The target was a CENP-V/GFA domain-containing protein from Ferrimonas marina.

Target sequence: MLISCHCGRVRVRFPHWPKRLTHCNCSICRRYASLWGYFTYSSLEIDGQEHLQTYVWGDRQIAFCHCRHCGCVTHYRPEPDCPDGRAAVNFQMAESAQVADIPVRRFDGADSWRYLD

Starting nanobody, numbered sequentially along the chain: QVQLVESGGGLVQAGDSLRLSCAASGRDFSRYAMGWFRQALGKEREFVAVIGGSDGRTYYTDSVKGRFTISRDNAKNTVYLQMNSLKPEDTAVYYCARFVPRPGHDISDPNDYDYWGQGTQVTVSS

Backbone model:
Amino acid sequence: MLISCHCGRVRVRFPHWPKRLTHCNCSICRRYASLWGYFTYSSLEIDGQEHLQTYVWGDRQIAFCHCRHCGCVTHYRPEPDCPDGRAAVNFQMAESAQVADIPVRRFDGADSWRYLD
Amino acid sequence: QVQLVESGGGLVQAGDSLRLSCAASGRDFSRYAMGWFRQALGKEREFVAVIGGSDGRTYYTDSVKGRFTISRDNAKNTVYLQMNSLKPEDTAVYYCARFVPRPGHDISDPNDYDYWGQGTQVTVSS
């Protein structure tokens, strides 16, 4: 399965559609308006990595990645880089029909660090 | 590798206090959240409390709010659980665990913690 940033320069291939997506309300996720699907980082194939820039903050445990040309947040990965660690793909990059039937869970990253539903 | 070693458990009477300690090995202790879980006989491991690394934010399960206090000493790589006003229903094995805060990592889900201690028994008699 393959999805991309808006300009097509960064392409993310993943092994299966996630069974659930996560909407997080923390300060950075709400600004990105992101919709996370989780994978082992090594299970992802990412083309166009030369077009990525990263942002790391807080406890500096993950790096958020975006296309430097179109600005699209494509995924986040473990920081430092760890192939066995959990990564997240931003499923706002998918067509609406591709994700329409995938349940979305709300995660309270801003306060309780818990799923609300 | 990280090792977590709990201590301070024991047998006490209802209303007593007890302080648990968890010594962590490894580097960068202050970058990680640390939590306490407990498991009573015949029950699933349940969340008790967590303390953040850099921001020091704390969260507690409802049944312990106002009675238990989680704290940490980053210079000693140690997290503590001060348990006051103990009740027989607090009887359990208490586990220390390490947590990496990120979107979708739920503090109440044991599967979202990457390292665990061996546990220390707390028994509260009526």

All structures and binding outcomes described here were computed, and none was measured.

The first mutant, G52H+Y59V, had far lower predicted affinity than the starting design. Both replacements lay in CDR2, where G52 had grazed target W113 and Y59 had rested against target S112. No reliable complex was obtained, so the effects of adding an imidazole and removing an aromatic ring could not be separated.

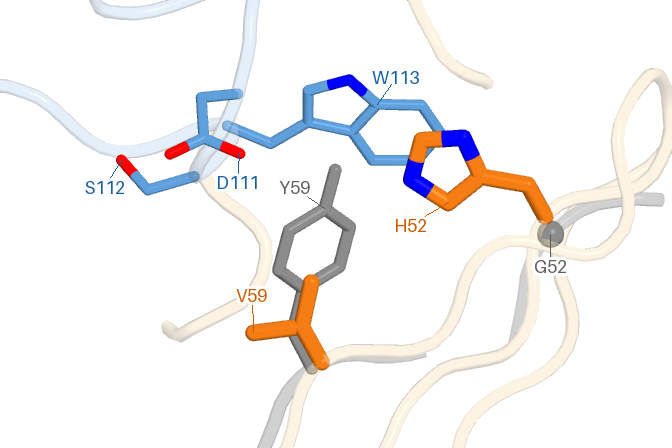
G52H+Y59V near target D111, S112 and W113, with old side chains in gray, new ones in orange and target residues in blue. These views use one predicted model apiece and draw its polar contacts as dashes; the text goes by what most predictions agree on, which may be fewer bonds.

A33R+P103R+G104A came out behind the starting design in the prediction. In CDR1, R33 gained packing against target W113. In CDR3, however, P103 had nestled against target C24, C29 and Y76, with backbone hydrogen bonds to target Y38 and Y76, whereas R103 only brushed target R86. A104 made no stable contact. The largely nonpolar pocket probably suited proline better than a charged side chain.

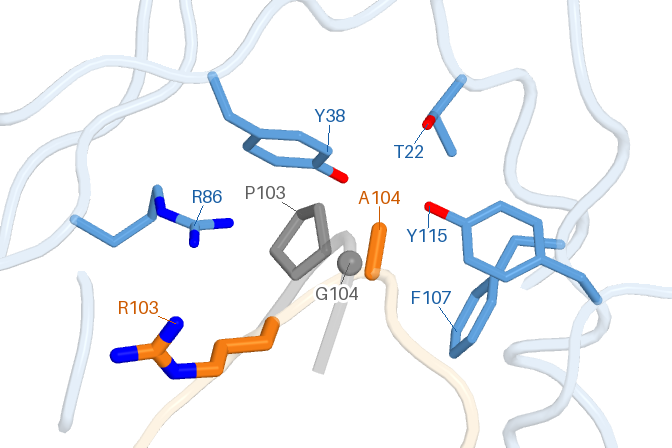
P103R+G104A with target Y38, R86, F107 and Y115, the old binder superimposed on the new pose.

Y59R+V100Q+I107R was predicted to impair binding severely. It removed side chains that had packed against target S112, Q61 and the W113/R114 pair, respectively. An arginine beside target R114 may have been repelled, but without a credible pose this remained conjecture.

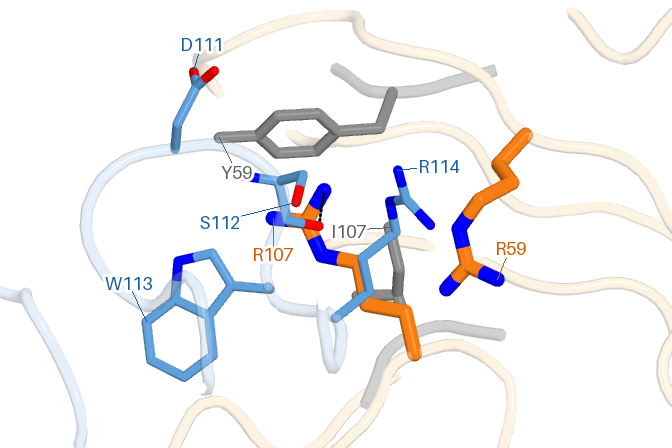
Y59R+I107R beside target D111, S112, W113 and R114.

The CDR3 mutant P101Y+I107F was computed to be highly unfavorable. Both original residues had leaned on target W113, and both were exchanged for larger aromatics. Crowding was plausible, although the complex could not be modelled with confidence.

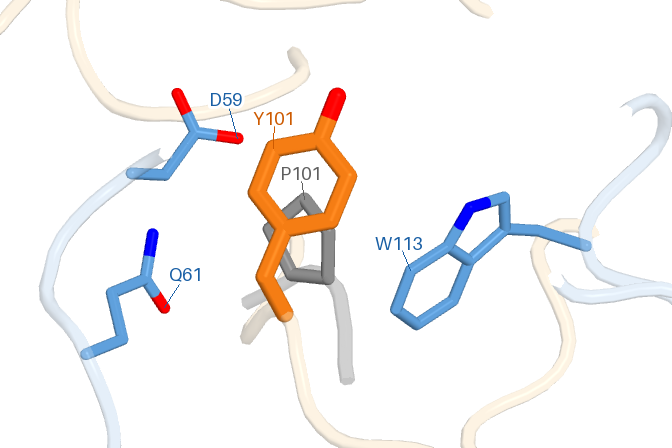
P101Y near target D59, Q61 and W113.

Y32Q, in CDR1, was expected to reduce affinity, and the starting design was retained. The tyrosine had packed against target Q61, while glutamine found no lasting partner. Neighboring R31 also lost its hydrogen bonds to target R60 and Q61, suggesting that the ring helped seat CDR1.

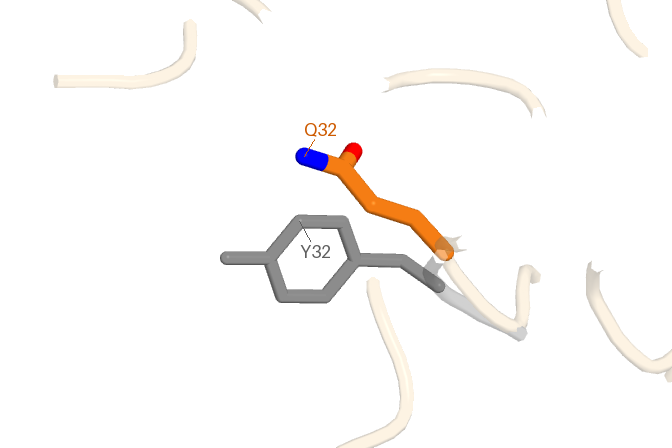
Y32Q, with the old binder superimposed on the new pose and no target residue near enough to draw.

With R102A, predicted affinity was higher, and this mutant became the best design so far. Alanine gave up a hydrogen bond to the backbone of target R86 but still touched target I62. Around it in CDR3, P101 gained packing against target D59, P103 reached target I62, and S108 formed a hydrogen bond to target R114. Removing a long cationic side chain near target R86 may have let the loop settle more closely.

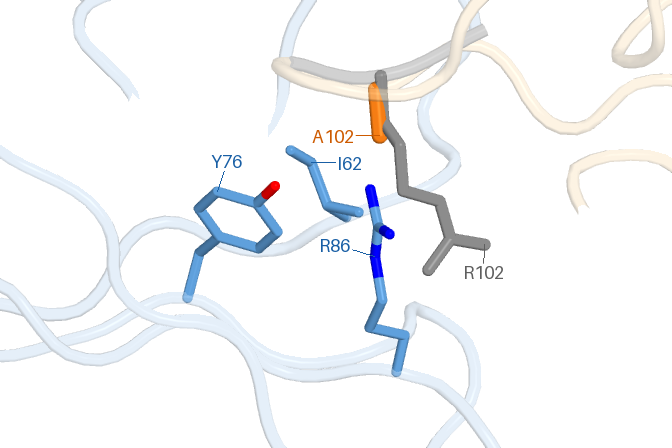
R102A among target I62, Y76 and R86.

P101L+D112N came out ahead of the R102A design in the prediction and was carried forward. L101 packed against target W113 and formed a backbone hydrogen bond to target Q61, while N112, also in CDR3, only grazed target R86. R31 traded hydrogen bonds for packing against the like-charged target R60. Leucine's flexible hydrocarbon chain seemed well suited to the indole, but its contribution was not isolated.

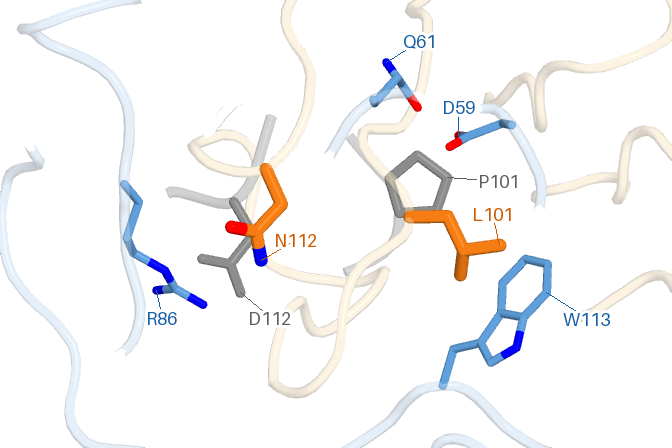
P101L+D112N with target D59, Q61, R86 and W113.

R31M+D106E was computed to be unfavorable relative to the best design so far. M31 preserved packing against target D59 and R60 while removing a like-charge pairing. In CDR3, E106 reached target F107 but lacked the salt bridge that D106 had made with target R114. The shorter aspartate may have placed its carboxylate better.

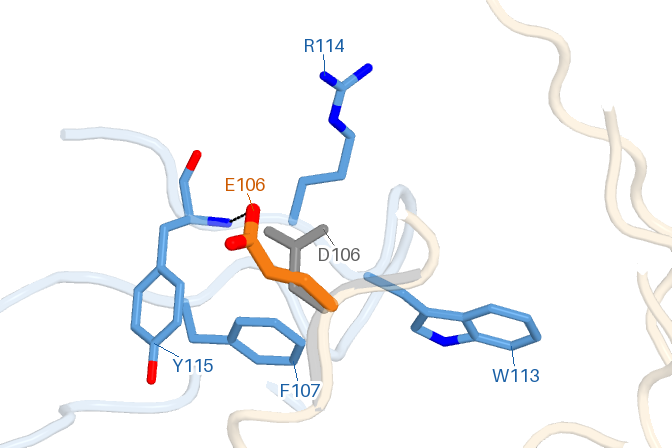
D106E beside target F107, W113, R114 and Y115.

For Y32L+I107F, predicted affinity was lower. L32 still touched target Q61 but no longer D59, which the broader tyrosine had also covered. F107 in the binder kept the backbone pairing with target W113 and added packing against target S112. Elsewhere, V100 lost its contact with target Q61, and G104 its hydrogen bond to target R86. Either replacement could have been responsible.

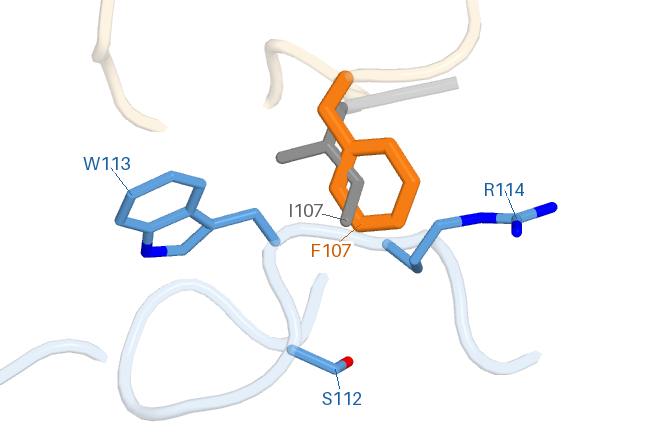
I107F against target S112, W113 and R114.

G104M was expected to reduce affinity sharply. The CDR3 glycine had donated or accepted backbone hydrogen bonds with target R86 and Y115. Methionine kept these and packed against target C24, C29, W36, Y76 and F107, but the nanobody shifted on the target and its CDR1 contacts rearranged. The side chain apparently could be accommodated only at the expense of the overall fit.

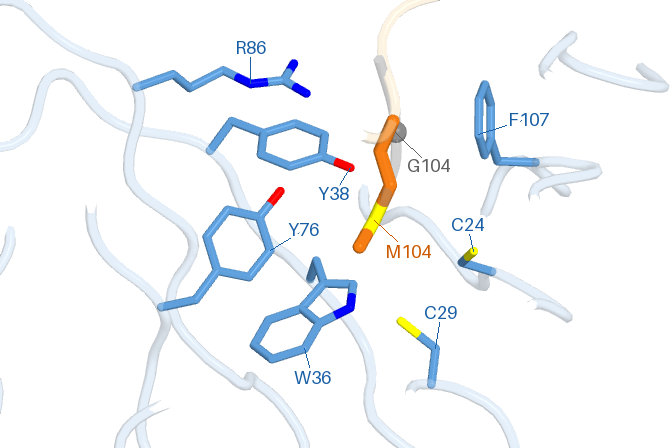
G104M among target C24, C29, W36, Y76 and F107.

D28N+G52M+D114H was predicted to improve binding and took over as the best design so far. M52 packed against target W113, which glycine had scarcely reached. In CDR3, the former D114 had only brushed target Q61, whereas H114 lay against target P83 and D84 and hydrogen-bonded to the latter. R98 also gained a hydrogen bond to target Q61, and N28 in CDR1 remained without a stable contact. Better coverage of the tryptophan and removal of an acid near target D84 were both plausible causes.

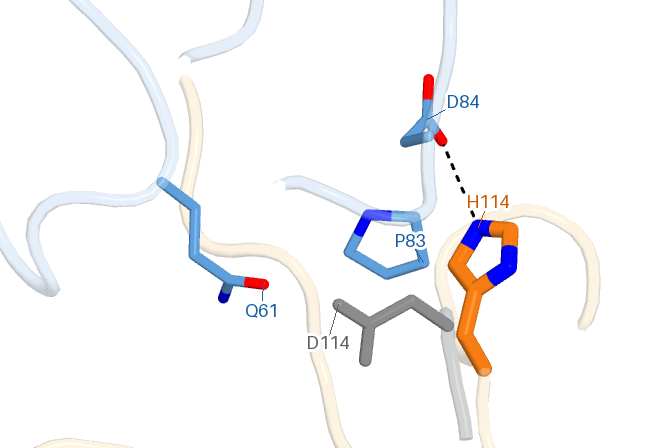
D114H near target Q61, P83 and D84.

M52I+G104L came out far behind this design in the prediction. Isoleucine maintained the packing against target W113. L104 pressed against target C24, W36, Y38, Y76 and F107, but the backbone hydrogen bond to target Y115 disappeared and the pose moved. The resemblance to G104M pointed to bulk at position 104 as the likelier cause.

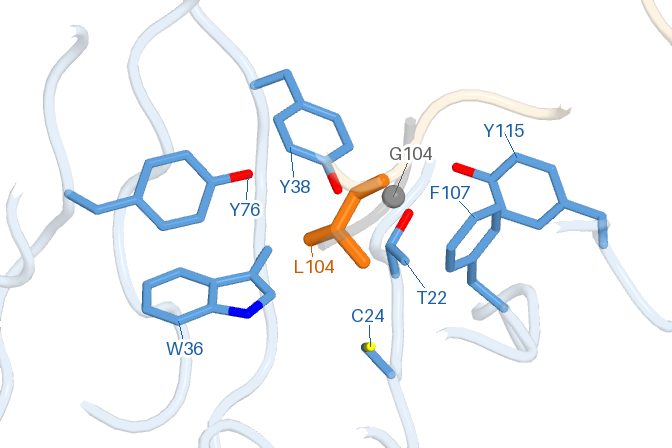
G104L among target C24, W36, Y38, Y76, F107 and Y115.

R31L+Y59W+R98S was predicted to impair binding. L31 kept contact with target R60 but not D59. W59 added packing against target W113 but lacked the tyrosine's hydrogen bond to the backbone of target D111, and S98 no longer bonded to target Q61. The extra aromatic surface apparently did not offset the lost polar contacts.

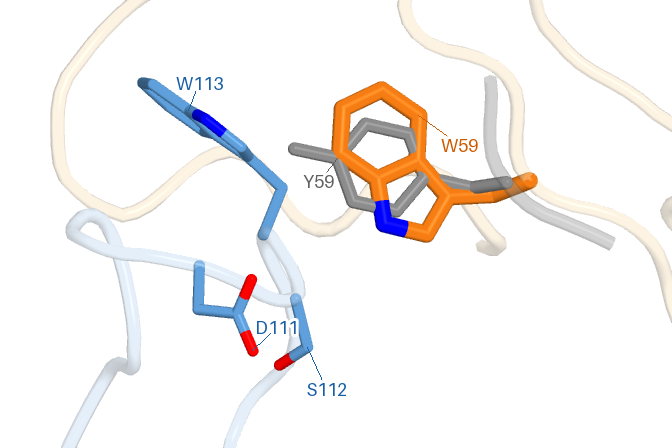
Y59W beside target D111, S112 and W113.

Predicted affinity was much lower for R31H+G104W+N111H. R31 had packed against target D59 and R60, and the backbones of G104 and N111 had bonded to target Y115 and R86, respectively. No dependable pose emerged to explain the result, although tryptophan at 104 fitted the earlier pattern of excess bulk.

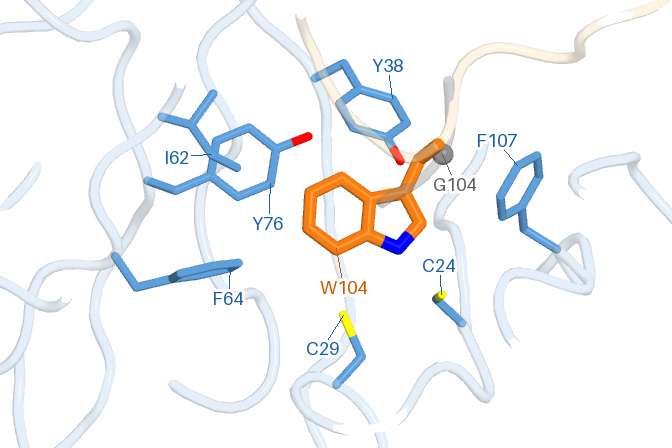
G104W near target C24, C29, Y38, Y76 and F107.

V100N+G104W was computed to be strongly unfavorable. Valine had packed against target Q61 and D84, whereas asparagine hardly touched the latter. W104 kept the backbone bond to target Y115 and lay against target Y38 and R86, but the nanobody was again displaced. Lost packing and crowding may both have contributed.

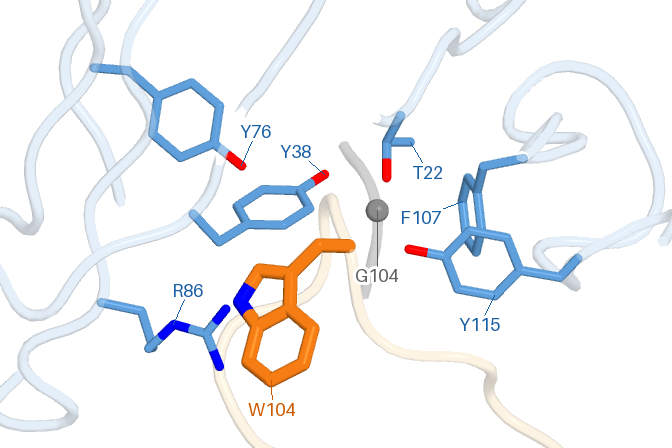
G104W beside target Y38, R86, F107 and Y115.

P103F+Y115R came out behind the best design so far in the prediction. F103 preserved proline's pocket contacts and backbone hydrogen bonds and extended to target C26, I62 and W113. At the end of CDR3, R115 exchanged packing against target P83 for a salt bridge with target D84. These gains did not explain the outcome, though Y32 lost contact with target D59 and R98 its bond to target Q61. Proline's rigidity may also have mattered.

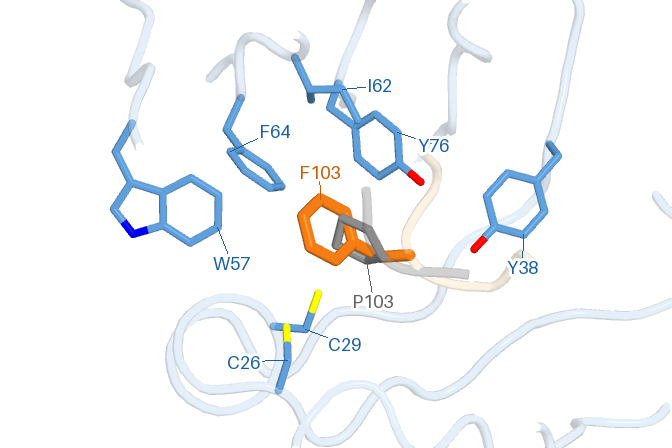
P103F among target C26, C29, W57, I62, F64 and Y76.

A102I+H114D was expected to reduce affinity greatly. Isoleucine touched the same residues as alanine, target I62 and Y76, so its bulk brought no new partner. Restoring aspartate at 114 abolished the contacts with target P83 and D84, possibly through repulsion between the acids. Neither replacement was tested alone.

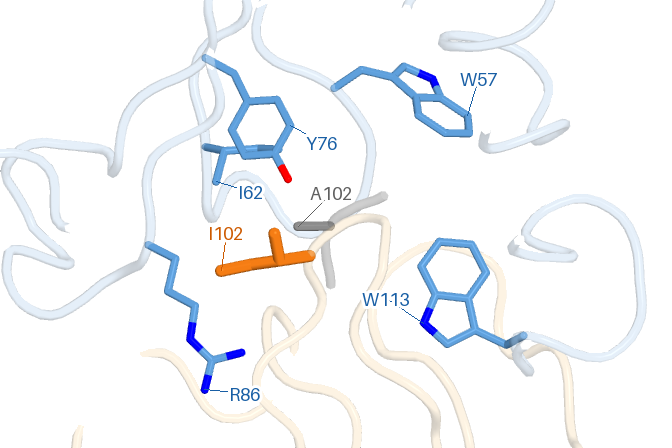
A102I near target W57, I62, Y76 and R86.

The best design overall carried D28N+G52M+P101L+R102A+D112N+D114H. Its predicted affinity was far higher than that of the starting nanobody, and its interface was modelled with confidence.

Final sequence: QVQLVESGGGLVQAGDSLRLSCAASGRNFSRYAMGWFRQALGKEREFVAVIMGSDGRTYYTDSVKGRFTISRDNAKNTVYLQMNSLKPEDTAVYYCARFVLAPGHDISDPNNYHYWGQGTQVTVSS

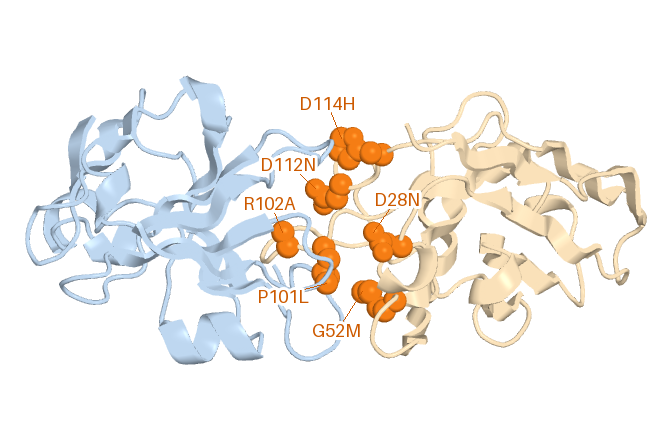
The final complex, with the target in pale blue, the binder in pale orange and side chains that differ from the start as orange spheres.

The predictions favored an interface carried mainly by a compact CDR3: a small residue at 102 against target I62 and Y76, proline at 103 in the pocket lined by target C24, C29, W57, F64 and Y76, and glycine at 104. Target W113 was best covered by nonaromatic hydrophobic side chains, namely binder M52, L101 and I107. Polar support came from binder D106 paired with target R114, R98 bonded to target Q61, and H114 bonded to target D84, with binder Y32 and V100 packed against target Q61 and Y59 bonded to the target D111 backbone. Most of these preferences were inferred from combined replacements, and only those at 32, 102 and 104 were tested singly. The predictions disfavored bulk at 104, arginine at 102 and loss of the ring at 32, and, less certainly, arginine at 103 and an acid at 114. Additional contacts were not favored when they came with a shift in the nanobody's pose.